Engineer: The target is the ATP-cone domain of the transcriptional repressor NrdR from Burkholderia mallei. The site is a mostly helical surface, with hydrophobic side chains bordered by lysines and arginines, and the binder is an antibody Fv.

Target sequence: PAVVKKDGSRTEFDRRKIVASMQLALRKRPVAADAIDAAVARIEYQLLASGEREVRSEKLGELVMNELRQLDTIAYVRFASVYRRFEDVSE

Starting heavy and light chains: VH: EVQLVQSGAEVKKPGSSVKVSCKASGYTFTGYFMHWVRQAPGQGLEWIGEIDPLVGDTKYNQKFKDRATLTVDKSTSTAYMELSSLRSEDTAVYYCARDGFVIVEPTGMVWGQGTLVTVSS VL: DIQMTQSPSSVSASVGDRVTITCKASQSIRYYLAWYQQKPGKSPKLLIYKASDLQSGVPSRFSDSGSGTDFTLTISSLQPEDFATYFCQQSFDSSLTFGGGTKVEIK

The predicted pose of the binder on its target:
Amino acid sequence: PAVVKKDGSRTEFDRRKIVASMQLALRKRPVAADAIDAAVARIEYQLLASGEREVRSEKLGELVMNELRQLDTIAYVRFASVYRRFEDVSE
Amino acid sequence: EVQLVQSGAEVKKPGSSVKVSCKASGYTFTGYFMHWVRQAPGQGLEWIGEIDPLVGDTKYNQKFKDRATLTVDKSTSTAYMELSSLRSEDTAVYYCARDGFVIVEPTGMVWGQGTLVTVSS
Amino acid sequence: DIQMTQSPSSVSASVGDRVTITCKASQSIRYYLAWYQQKPGKSPKLLIYKASDLQSGVPSRFSDSGSGTDFTLTISSLQPEDFATYFCQQSFDSSLTFGGGTKVEIK
Repeated sequence: PAVVKKDGSRTEFDRRKIVASMQLALRKRPVAADAIDAAVARIEYQLLASGEREVRSEKLGELVMNELRQLDTIAYVRFASVYRRFEDVSE
Repeated sequence: EVQLVQSGAEVKKPGSSVKVSCKASGYTFTGYFMHWVRQAPGQGLEWIGEIDPLVGDTKYNQKFKDRATLTVDKSTSTAYMELSSLRSEDTAVYYCARDGFVIVEPTGMVWGQGTLVTVSS
Repeated sequence: DIQMTQSPSSVSASVGDRVTITCKASQSIRYYLAWYQQKPGKSPKLLIYKASDLQSGVPSRFSDSGSGTDFTLTISSLQPEDFATYFCQQSFDSSLTFGGGTKVEIK
């Protein structure tokens, strides 16, 4: 699906970007790369199950943050602080 | 725009120390690991270590663990790399570099401009 | 530690040639590999992050392939501005490890 930002602009959904970003948030944390891939697969499944052609960037951010919270609290805090600032700036 | 601006070139004698600074701007400083990497003349890139400004954790390449110290100053968004007991083989360009969250950013890793440290008698 | 072995160390080629550079990891790094270009006196420039497409502004003549332990960077039609040294870099574990570099020289 396409990712729709707050300003209405669009980007193509790319699971590899999610993997890379989660790996960065989880760097140095005791979480294996396979767990990251599994988390991305769960996000993809949730998006497919919704049946929507588009997803708001806020929703994608929430899904990523929810997976990070389950994996590692520090990674969650790191990503949340970055993601919220980026969404504010891009408006 | 994301920028990493490093301190100027230094000439040092063997046995001394050097402290290179890396001032970050344009992003949430505590949200990203900062890496330090060096490149000796005509050689490849060599990772020195990383620091997480969020929690203060560091990790060092075993080669440097006894001589390198990575610190940050959150109030000025500046990272520092100090290398002690310098030898001639420590002559290199030292880079700071920060990964990017590619899901939200147009670029991946961001590099500083490099700082030449020359160690000679 | 994960070791990255890059070959060749240098290559001389003509404009229009296809150039292939390889990196081998000492253990599987899945797809956590990046390729960089570095020109003299400049910082490394990211070309390809394996978990994503070409970076913005990078010509389509640059491509990569591989997974696990064996990776390649290909320049399909070498241009004069492609004079540079190319490095691979893994990010599979919590450290960064770079290949030794490949210097691409124009004949």

How should I read the comparisons?

Analyst: All structures and outcomes here are computed, with no laboratory measurement behind them. Each trial mutates the running best and is compared with it. Numbering is sequential along each chain and follows no antibody convention.

Engineer: Heavy Asp57, in CDR-H2, grazes target Lys28. What does aspartate 57 to glutamate do?

Analyst: Predicted affinity stays about the same, so the mutation is not kept. The longer acid brushes target Lys28 and Arg29 but forms no salt bridge, which may be why it adds nothing.

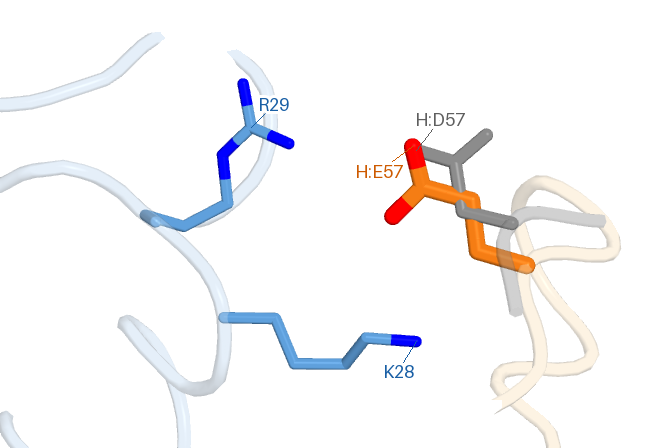
Heavy aspartate 57 to glutamate, with the old side chain gray, the new one orange, and target Lys28 and Arg29 blue. Each close-up shows one of several predicted models, with close polar atoms joined by dashes; the discussion ignores those that don't recur across predictions.

Engineer: Heavy Val55 rests against target Ile74. What about valine 55 to phenylalanine?

Analyst: The modelled interaction is essentially unchanged. The ring also lies against target Ile74, apparently finding no further partner for its extra surface.

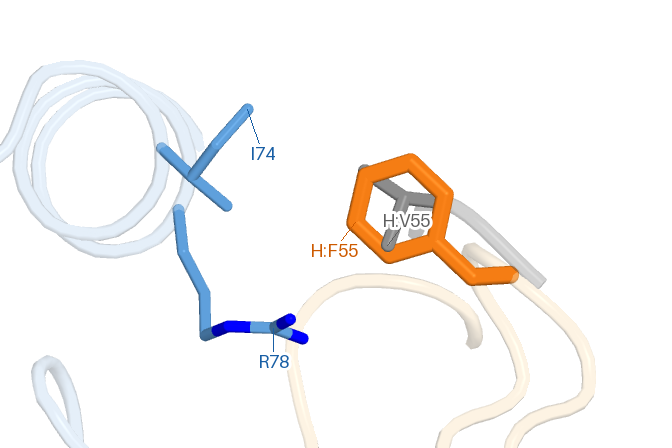
Heavy valine 55 to phenylalanine, beside target Ile74 and Arg78.

Engineer: In CDR-H3, heavy Phe101 sits among target Ser21, Leu24, Ala25, Arg78, Phe79 and Val82. How does phenylalanine 101 to tryptophan fare?

Analyst: It is computed to be neutral. Tryptophan keeps those contacts except target Ser21, so this largely hydrophobic patch seems to accept a larger ring without rewarding it.

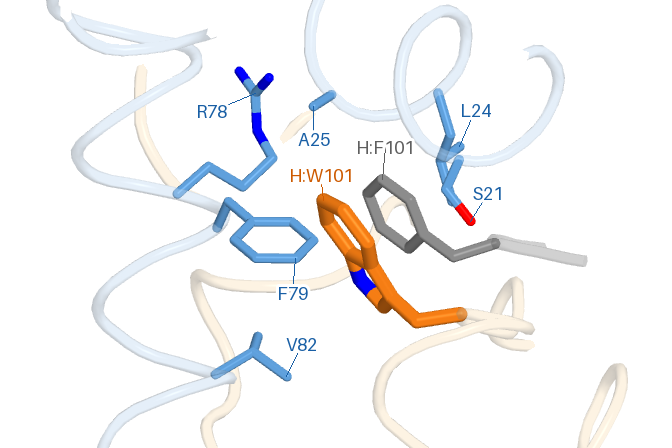
Heavy phenylalanine 101 to tryptophan, among target Ser21, Leu24, Ala25, Arg78, Phe79 and Val82.

Engineer: Light Ser52, in CDR-L2, has no consistent target contact. What follows from serine 52 to aspartate?

Analyst: Probably a predicted loss, so serine stays. Aspartate finds no steady partner either. Heavy Phe101 loses contact with target Ser21 and Arg78, but nothing at the mutated position explains the result.

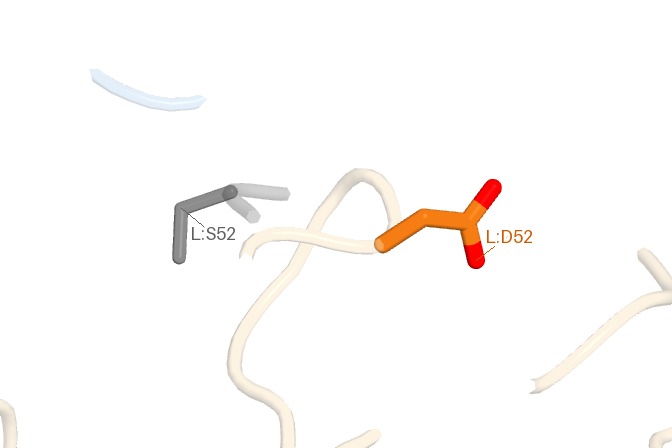
Light serine 52 to aspartate, with the old binder laid onto the new pose and no target residue near enough to draw.

Engineer: Suppose light serine 52 to tryptophan is paired with heavy valine 102 to glutamine. That CDR-H3 valine touches target Lys17 and has a backbone hydrogen bond to target Ser21.

Analyst: Predicted binding holds level, and neither is kept. Glutamine retains the bond and meets target Val82 and Phe86, while tryptophan lies against target Lys17 and Ala20. Backbone bonds to target Arg85 and Lys28 disappear elsewhere, possibly cancelling those additions.

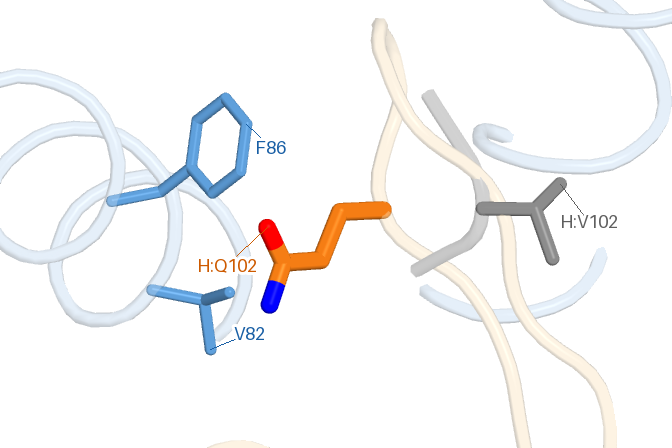
Heavy valine 102 to glutamine near target Val82 and Phe86, with the old binder laid onto the new pose.

Engineer: What about heavy valine 102 to proline, at that spot by target Lys17 and Ser21, together with heavy aspartate 57 to glutamate near target Lys28?

Analyst: The pair brings a large predicted gain and becomes the running best. Proline nestles against target Lys17, Ala20 and Ser21, while heavy Glu57 only grazes target Lys28. Elsewhere, heavy Glu105 gains a salt bridge to target Lys5, heavy Val104 meets target Val82, and heavy Thr28 hydrogen bonds to the backbone of target Ser81. Since the glutamate alone is neutral, proline likely makes the difference, perhaps because its ring holds CDR-H3 in a shape that fits the helix.

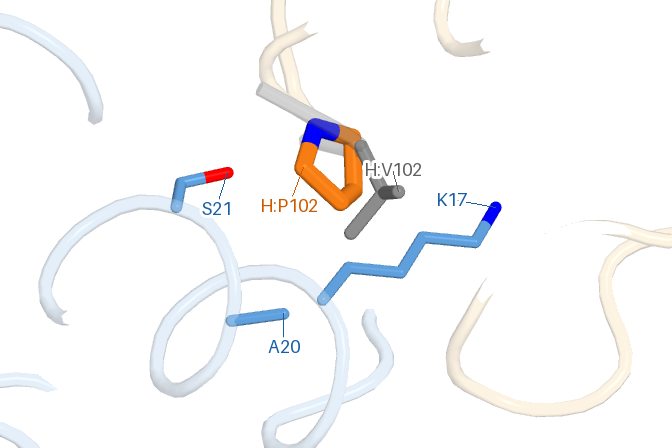
Heavy valine 102 to proline, beside target Lys17, Ala20 and Ser21.

Engineer: Now heavy Thr58 skims target Lys28, and heavy Asp99 touches target Leu24. What do threonine 58 to aspartate and aspartate 99 to tryptophan do together?

Analyst: The modelled interaction gets weaker, and both are dropped. Heavy Asp58 makes a backbone hydrogen bond to target Lys28 and tryptophan still touches target Leu24, but heavy Glu50 loses its salt bridge to target Lys28. Shifting charge and bulk near this basic loop may be costly, though neither mutation can be singled out.

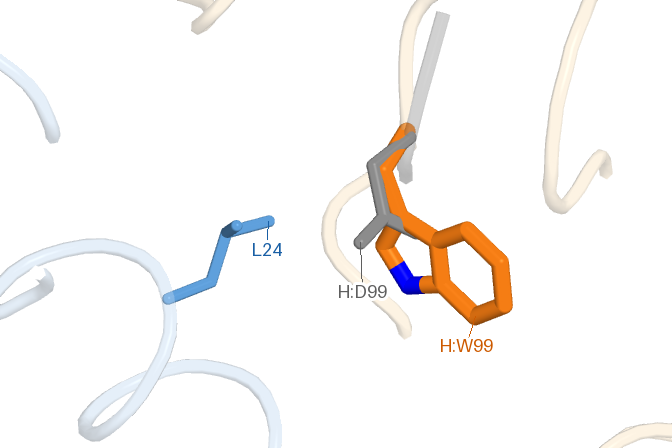
Heavy aspartate 99 to tryptophan, beside target Leu24.

Engineer: Take heavy threonine 28 to serine with light tyrosine 32 to phenylalanine. The CDR-H1 threonine touches target Ser81 and bonds to its backbone. The CDR-L1 tyrosine lies against target Ala20 and Gln23, hydrogen bonding to the latter.

Analyst: Predicted affinity hardly moves, so the running best stands. Serine hydrogen bonds to target Ser81, and phenylalanine keeps the ring contacts without the bond to target Gln23. The tyrosine hydroxyl looks dispensable, at least in this pairing.

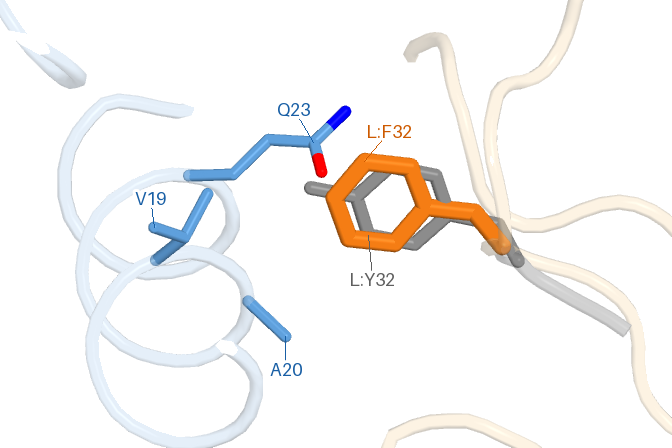
Light tyrosine 32 to phenylalanine, near target Val19, Ala20 and Gln23.

Engineer: Heavy Glu105, in CDR-H3, has that salt bridge with target Lys5. How about glutamate 105 to aspartate?

Analyst: It is predicted to diminish binding. The bridge is gone, and aspartate only brushes target Phe86. The charge is the same, so the shorter side chain probably cannot reach the lysine.

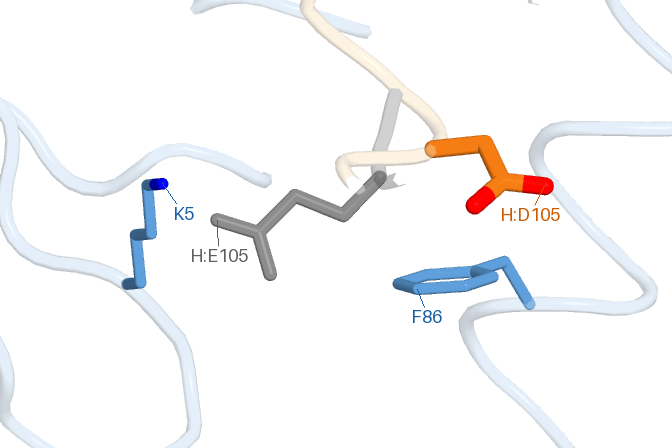
Heavy glutamate 105 to aspartate, with target Lys5 and Phe86.

Engineer: Heavy Ile103 contacts target Lys17, Ile18, Ser21 and Phe79, with a backbone hydrogen bond to that serine. What happens with isoleucine 103 to valine?

Analyst: Predicted affinity falls. Valine keeps the bond and touches target Ser21, Leu60, Val64 and Phe79, but leaves target Lys17 and Ile18. Isoleucine's extra carbon may fill this hydrophobic pocket more completely.

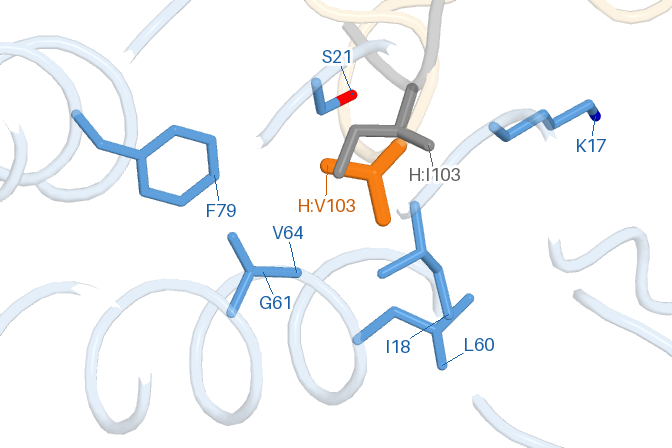
Heavy isoleucine 103 to valine, among target Lys17, Ile18, Ser21, Leu60, Val64 and Phe79.

Engineer: Heavy His35, in CDR-H1, makes glancing contact with target Arg27. What does histidine 35 to glutamine give?

Analyst: That is computed to be unfavorable. Glutamine's contact with target Arg27 is just as faint, so the local picture explains little. The salt bridge to target Lys5 and the bond to the backbone of target Ser81 vanish, suggesting an indirect effect on loop placement.

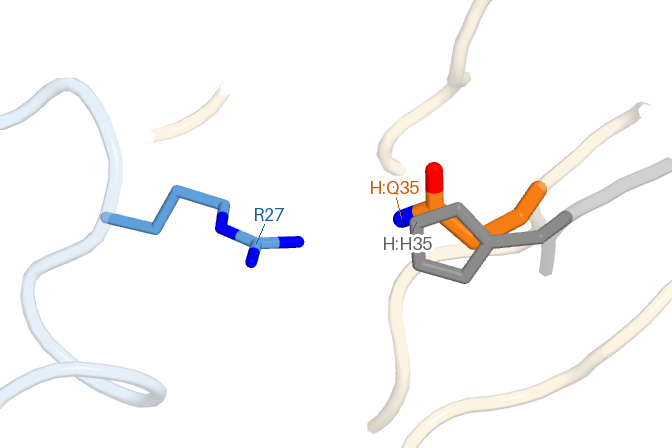
Heavy histidine 35 to glutamine, beside target Arg27.

Engineer: Heavy Pro102 lies against target Lys17, Ala20 and Ser21. What about proline 102 to serine?

Analyst: The predicted loss is large. Serine hydrogen bonds to the backbone of target Lys17 and has a backbone bond to target Ser21, but proline's packing is gone. Considered alongside valine and glutamine here, this suggests that proline's rigidity and fit matter more than hydrogen bonds.

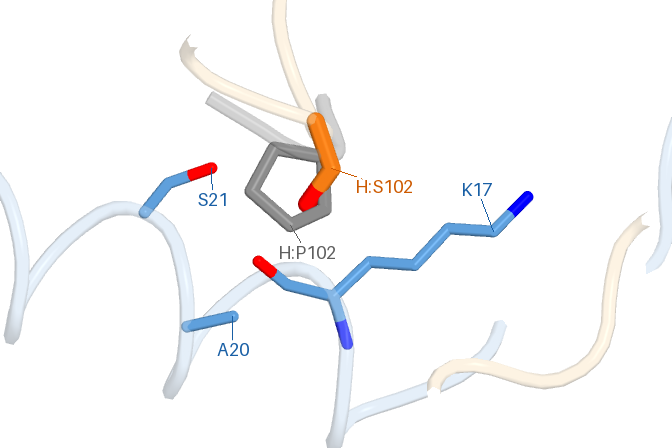
Heavy proline 102 to serine, beside target Lys17, Ala20 and Ser21.

Engineer: How does heavy threonine 28 to arginine fare, where threonine touches target Ser81 and bonds to its backbone?

Analyst: Modelled binding weakens. Arginine gives up those contacts and lies against target Arg85. Both the lost bond and the neighboring positive charges plausibly count against it.

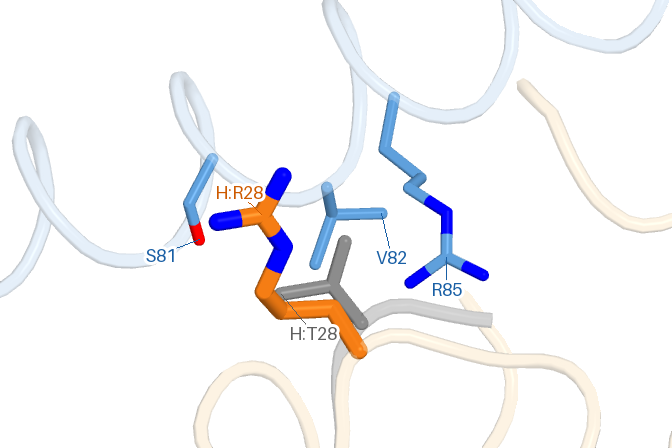
Heavy threonine 28 to arginine, near target Ser81, Val82 and Arg85.

Engineer: And heavy threonine 28 to serine by itself, at the same contact with target Ser81?

Analyst: Alone, it is computed to be unfavorable. Serine touches target Ser81 and Arg85 and still hydrogen bonds to the former, though no longer to its backbone. CDR-H3 loses contacts with target Lys5 and Tyr83, so threonine's methyl group may help seat the binder. The earlier neutral pairing hints that light Phe32 offsets this cost, but that mutation has no trial of its own.

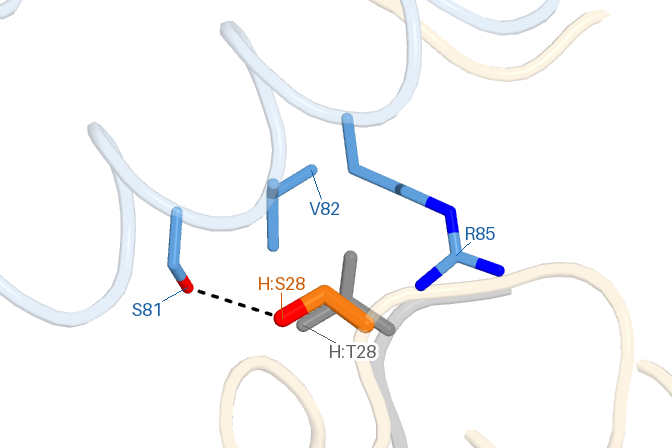
Heavy threonine 28 to serine, near target Ser81, Val82 and Arg85.

Engineer: Light Tyr31, in CDR-L1, leans on target Arg16. What does tyrosine 31 to phenylalanine do?

Analyst: It is predicted to boost binding and joins the running best. The ring keeps target Arg16 and adds target Val19, probably settling more easily against nonpolar surface without its hydroxyl. Light Arg30 gains a salt bridge to target Asp37, and light Lys50 gains a backbone hydrogen bond to target Arg16, although that brings like charges close.

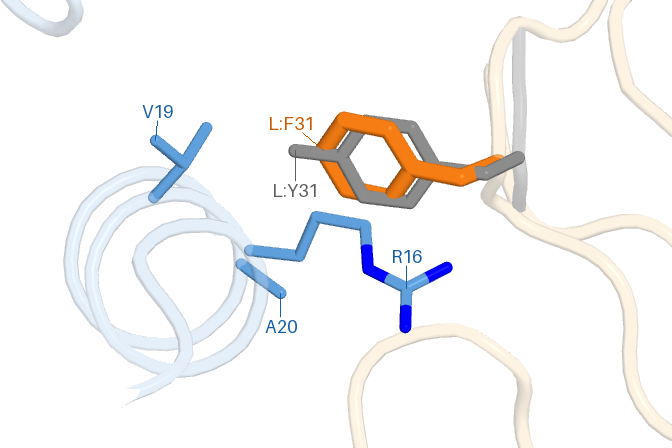
Light tyrosine 31 to phenylalanine, beside target Arg16, Val19 and Ala20.

Engineer: Heavy Phe33, in CDR-H1, lies against target Arg27, Lys28 and Arg78. What about phenylalanine 33 to tyrosine?

Analyst: There is no real predicted change, and phenylalanine stays. Tyrosine touches target Leu24 and Arg27 and hydrogen bonds to the latter's backbone, but leaves target Lys28 and Arg78. It looks like an even trade.

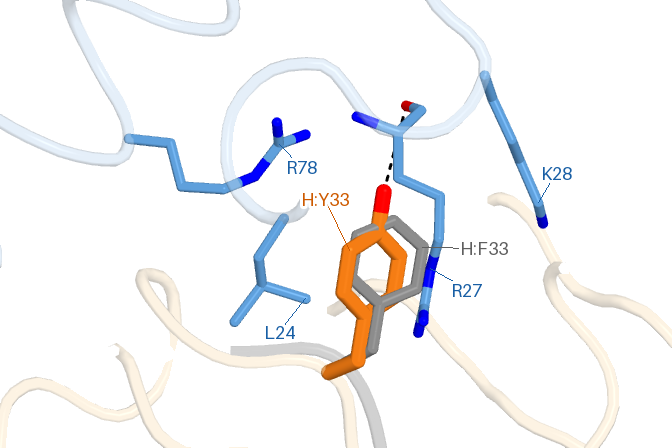
Heavy phenylalanine 33 to tyrosine, among target Leu24, Arg27, Lys28 and Arg78.

Engineer: Its neighbor, heavy Tyr32, rests on target Val82. How does tyrosine 32 to valine compare?

Analyst: The modelled interaction is about as strong, and the mutation is not carried forward. Valine scarcely reaches target Val82, suggesting that the ring's contact contributes little.

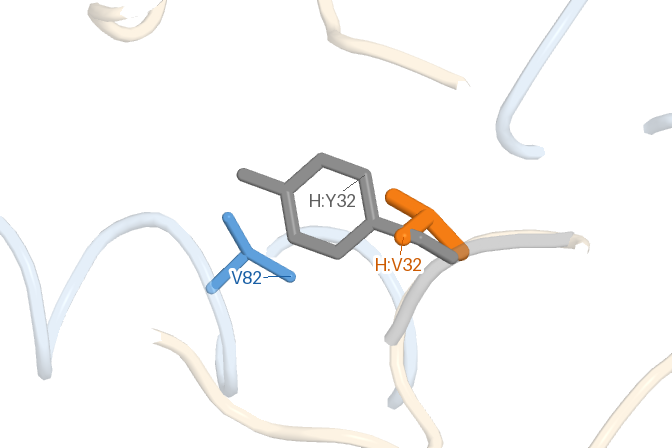
Heavy tyrosine 32 to valine, beside target Val82.

Engineer: In the running best, heavy Val55 only grazes target Ile74. What comes of valine 55 to leucine?

Analyst: Predicted affinity rises slightly, making this the running best. Leucine lightly touches target Arg29 and Ile74. Its flexible reach may help, but such faint contacts explain little, and the larger phenylalanine is neutral in the starting design.

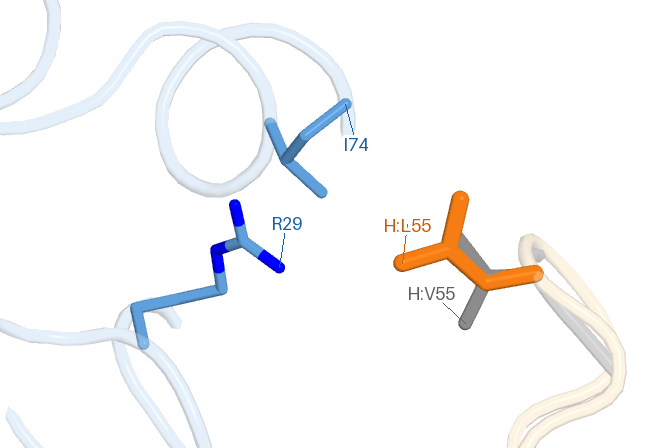
Heavy valine 55 to leucine, near target Arg29 and Ile74.

Engineer: Which design ranks highest overall?

Analyst: The one combining heavy valine 55 to leucine, heavy aspartate 57 to glutamate, heavy valine 102 to proline and light tyrosine 31 to phenylalanine. It shows a large predicted gain over the start, and its interface is modelled with confidence.

Its sequences: VH: EVQLVQSGAEVKKPGSSVKVSCKASGYTFTGYFMHWVRQAPGQGLEWIGEIDPLLGETKYNQKFKDRATLTVDKSTSTAYMELSSLRSEDTAVYYCARDGFPIVEPTGMVWGQGTLVTVSS VL: DIQMTQSPSSVSASVGDRVTITCKASQSIRFYLAWYQQKPGKSPKLLIYKASDLQSGVPSRFSDSGSGTDFTLTISSLQPEDFATYFCQQSFDSSLTFGGGTKVEIK

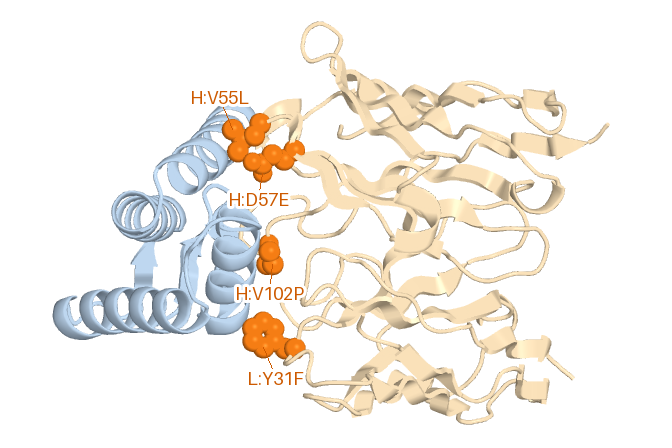
The whole final complex, with the target pale blue, the binder pale orange, and side chains that differ from the start as orange spheres.

Engineer: So what does this target want from a binder?

Analyst: The predictions favor a hydrophobic CDR-H3 laid against the target helices that carry Ser21 and Phe79. That means an aromatic ring at heavy 101, isoleucine over valine at heavy 103 and, above all, proline at heavy 102. Beside them, heavy Val104 covers target Val82, Tyr83 and Phe86.

Around that core, they favor glutamate at heavy 105 to reach target Lys5, threonine at heavy 28, histidine at heavy 35 and phenylalanine at light 31, with a slight preference for leucine at heavy 55. Heavy Glu50, Asp52 and Asp99 meet the basic patch of target Arg27, Lys28 and Arg78, though no trial isolates their contributions. Heavy 32, 33 and 57 tolerate the substitutions tried.

The predictions argue against shortening heavy 103 or 105, placing a positive charge beside target Arg85, and exchanging the packing of heavy Pro102 for a small polar side chain's hydrogen bonds.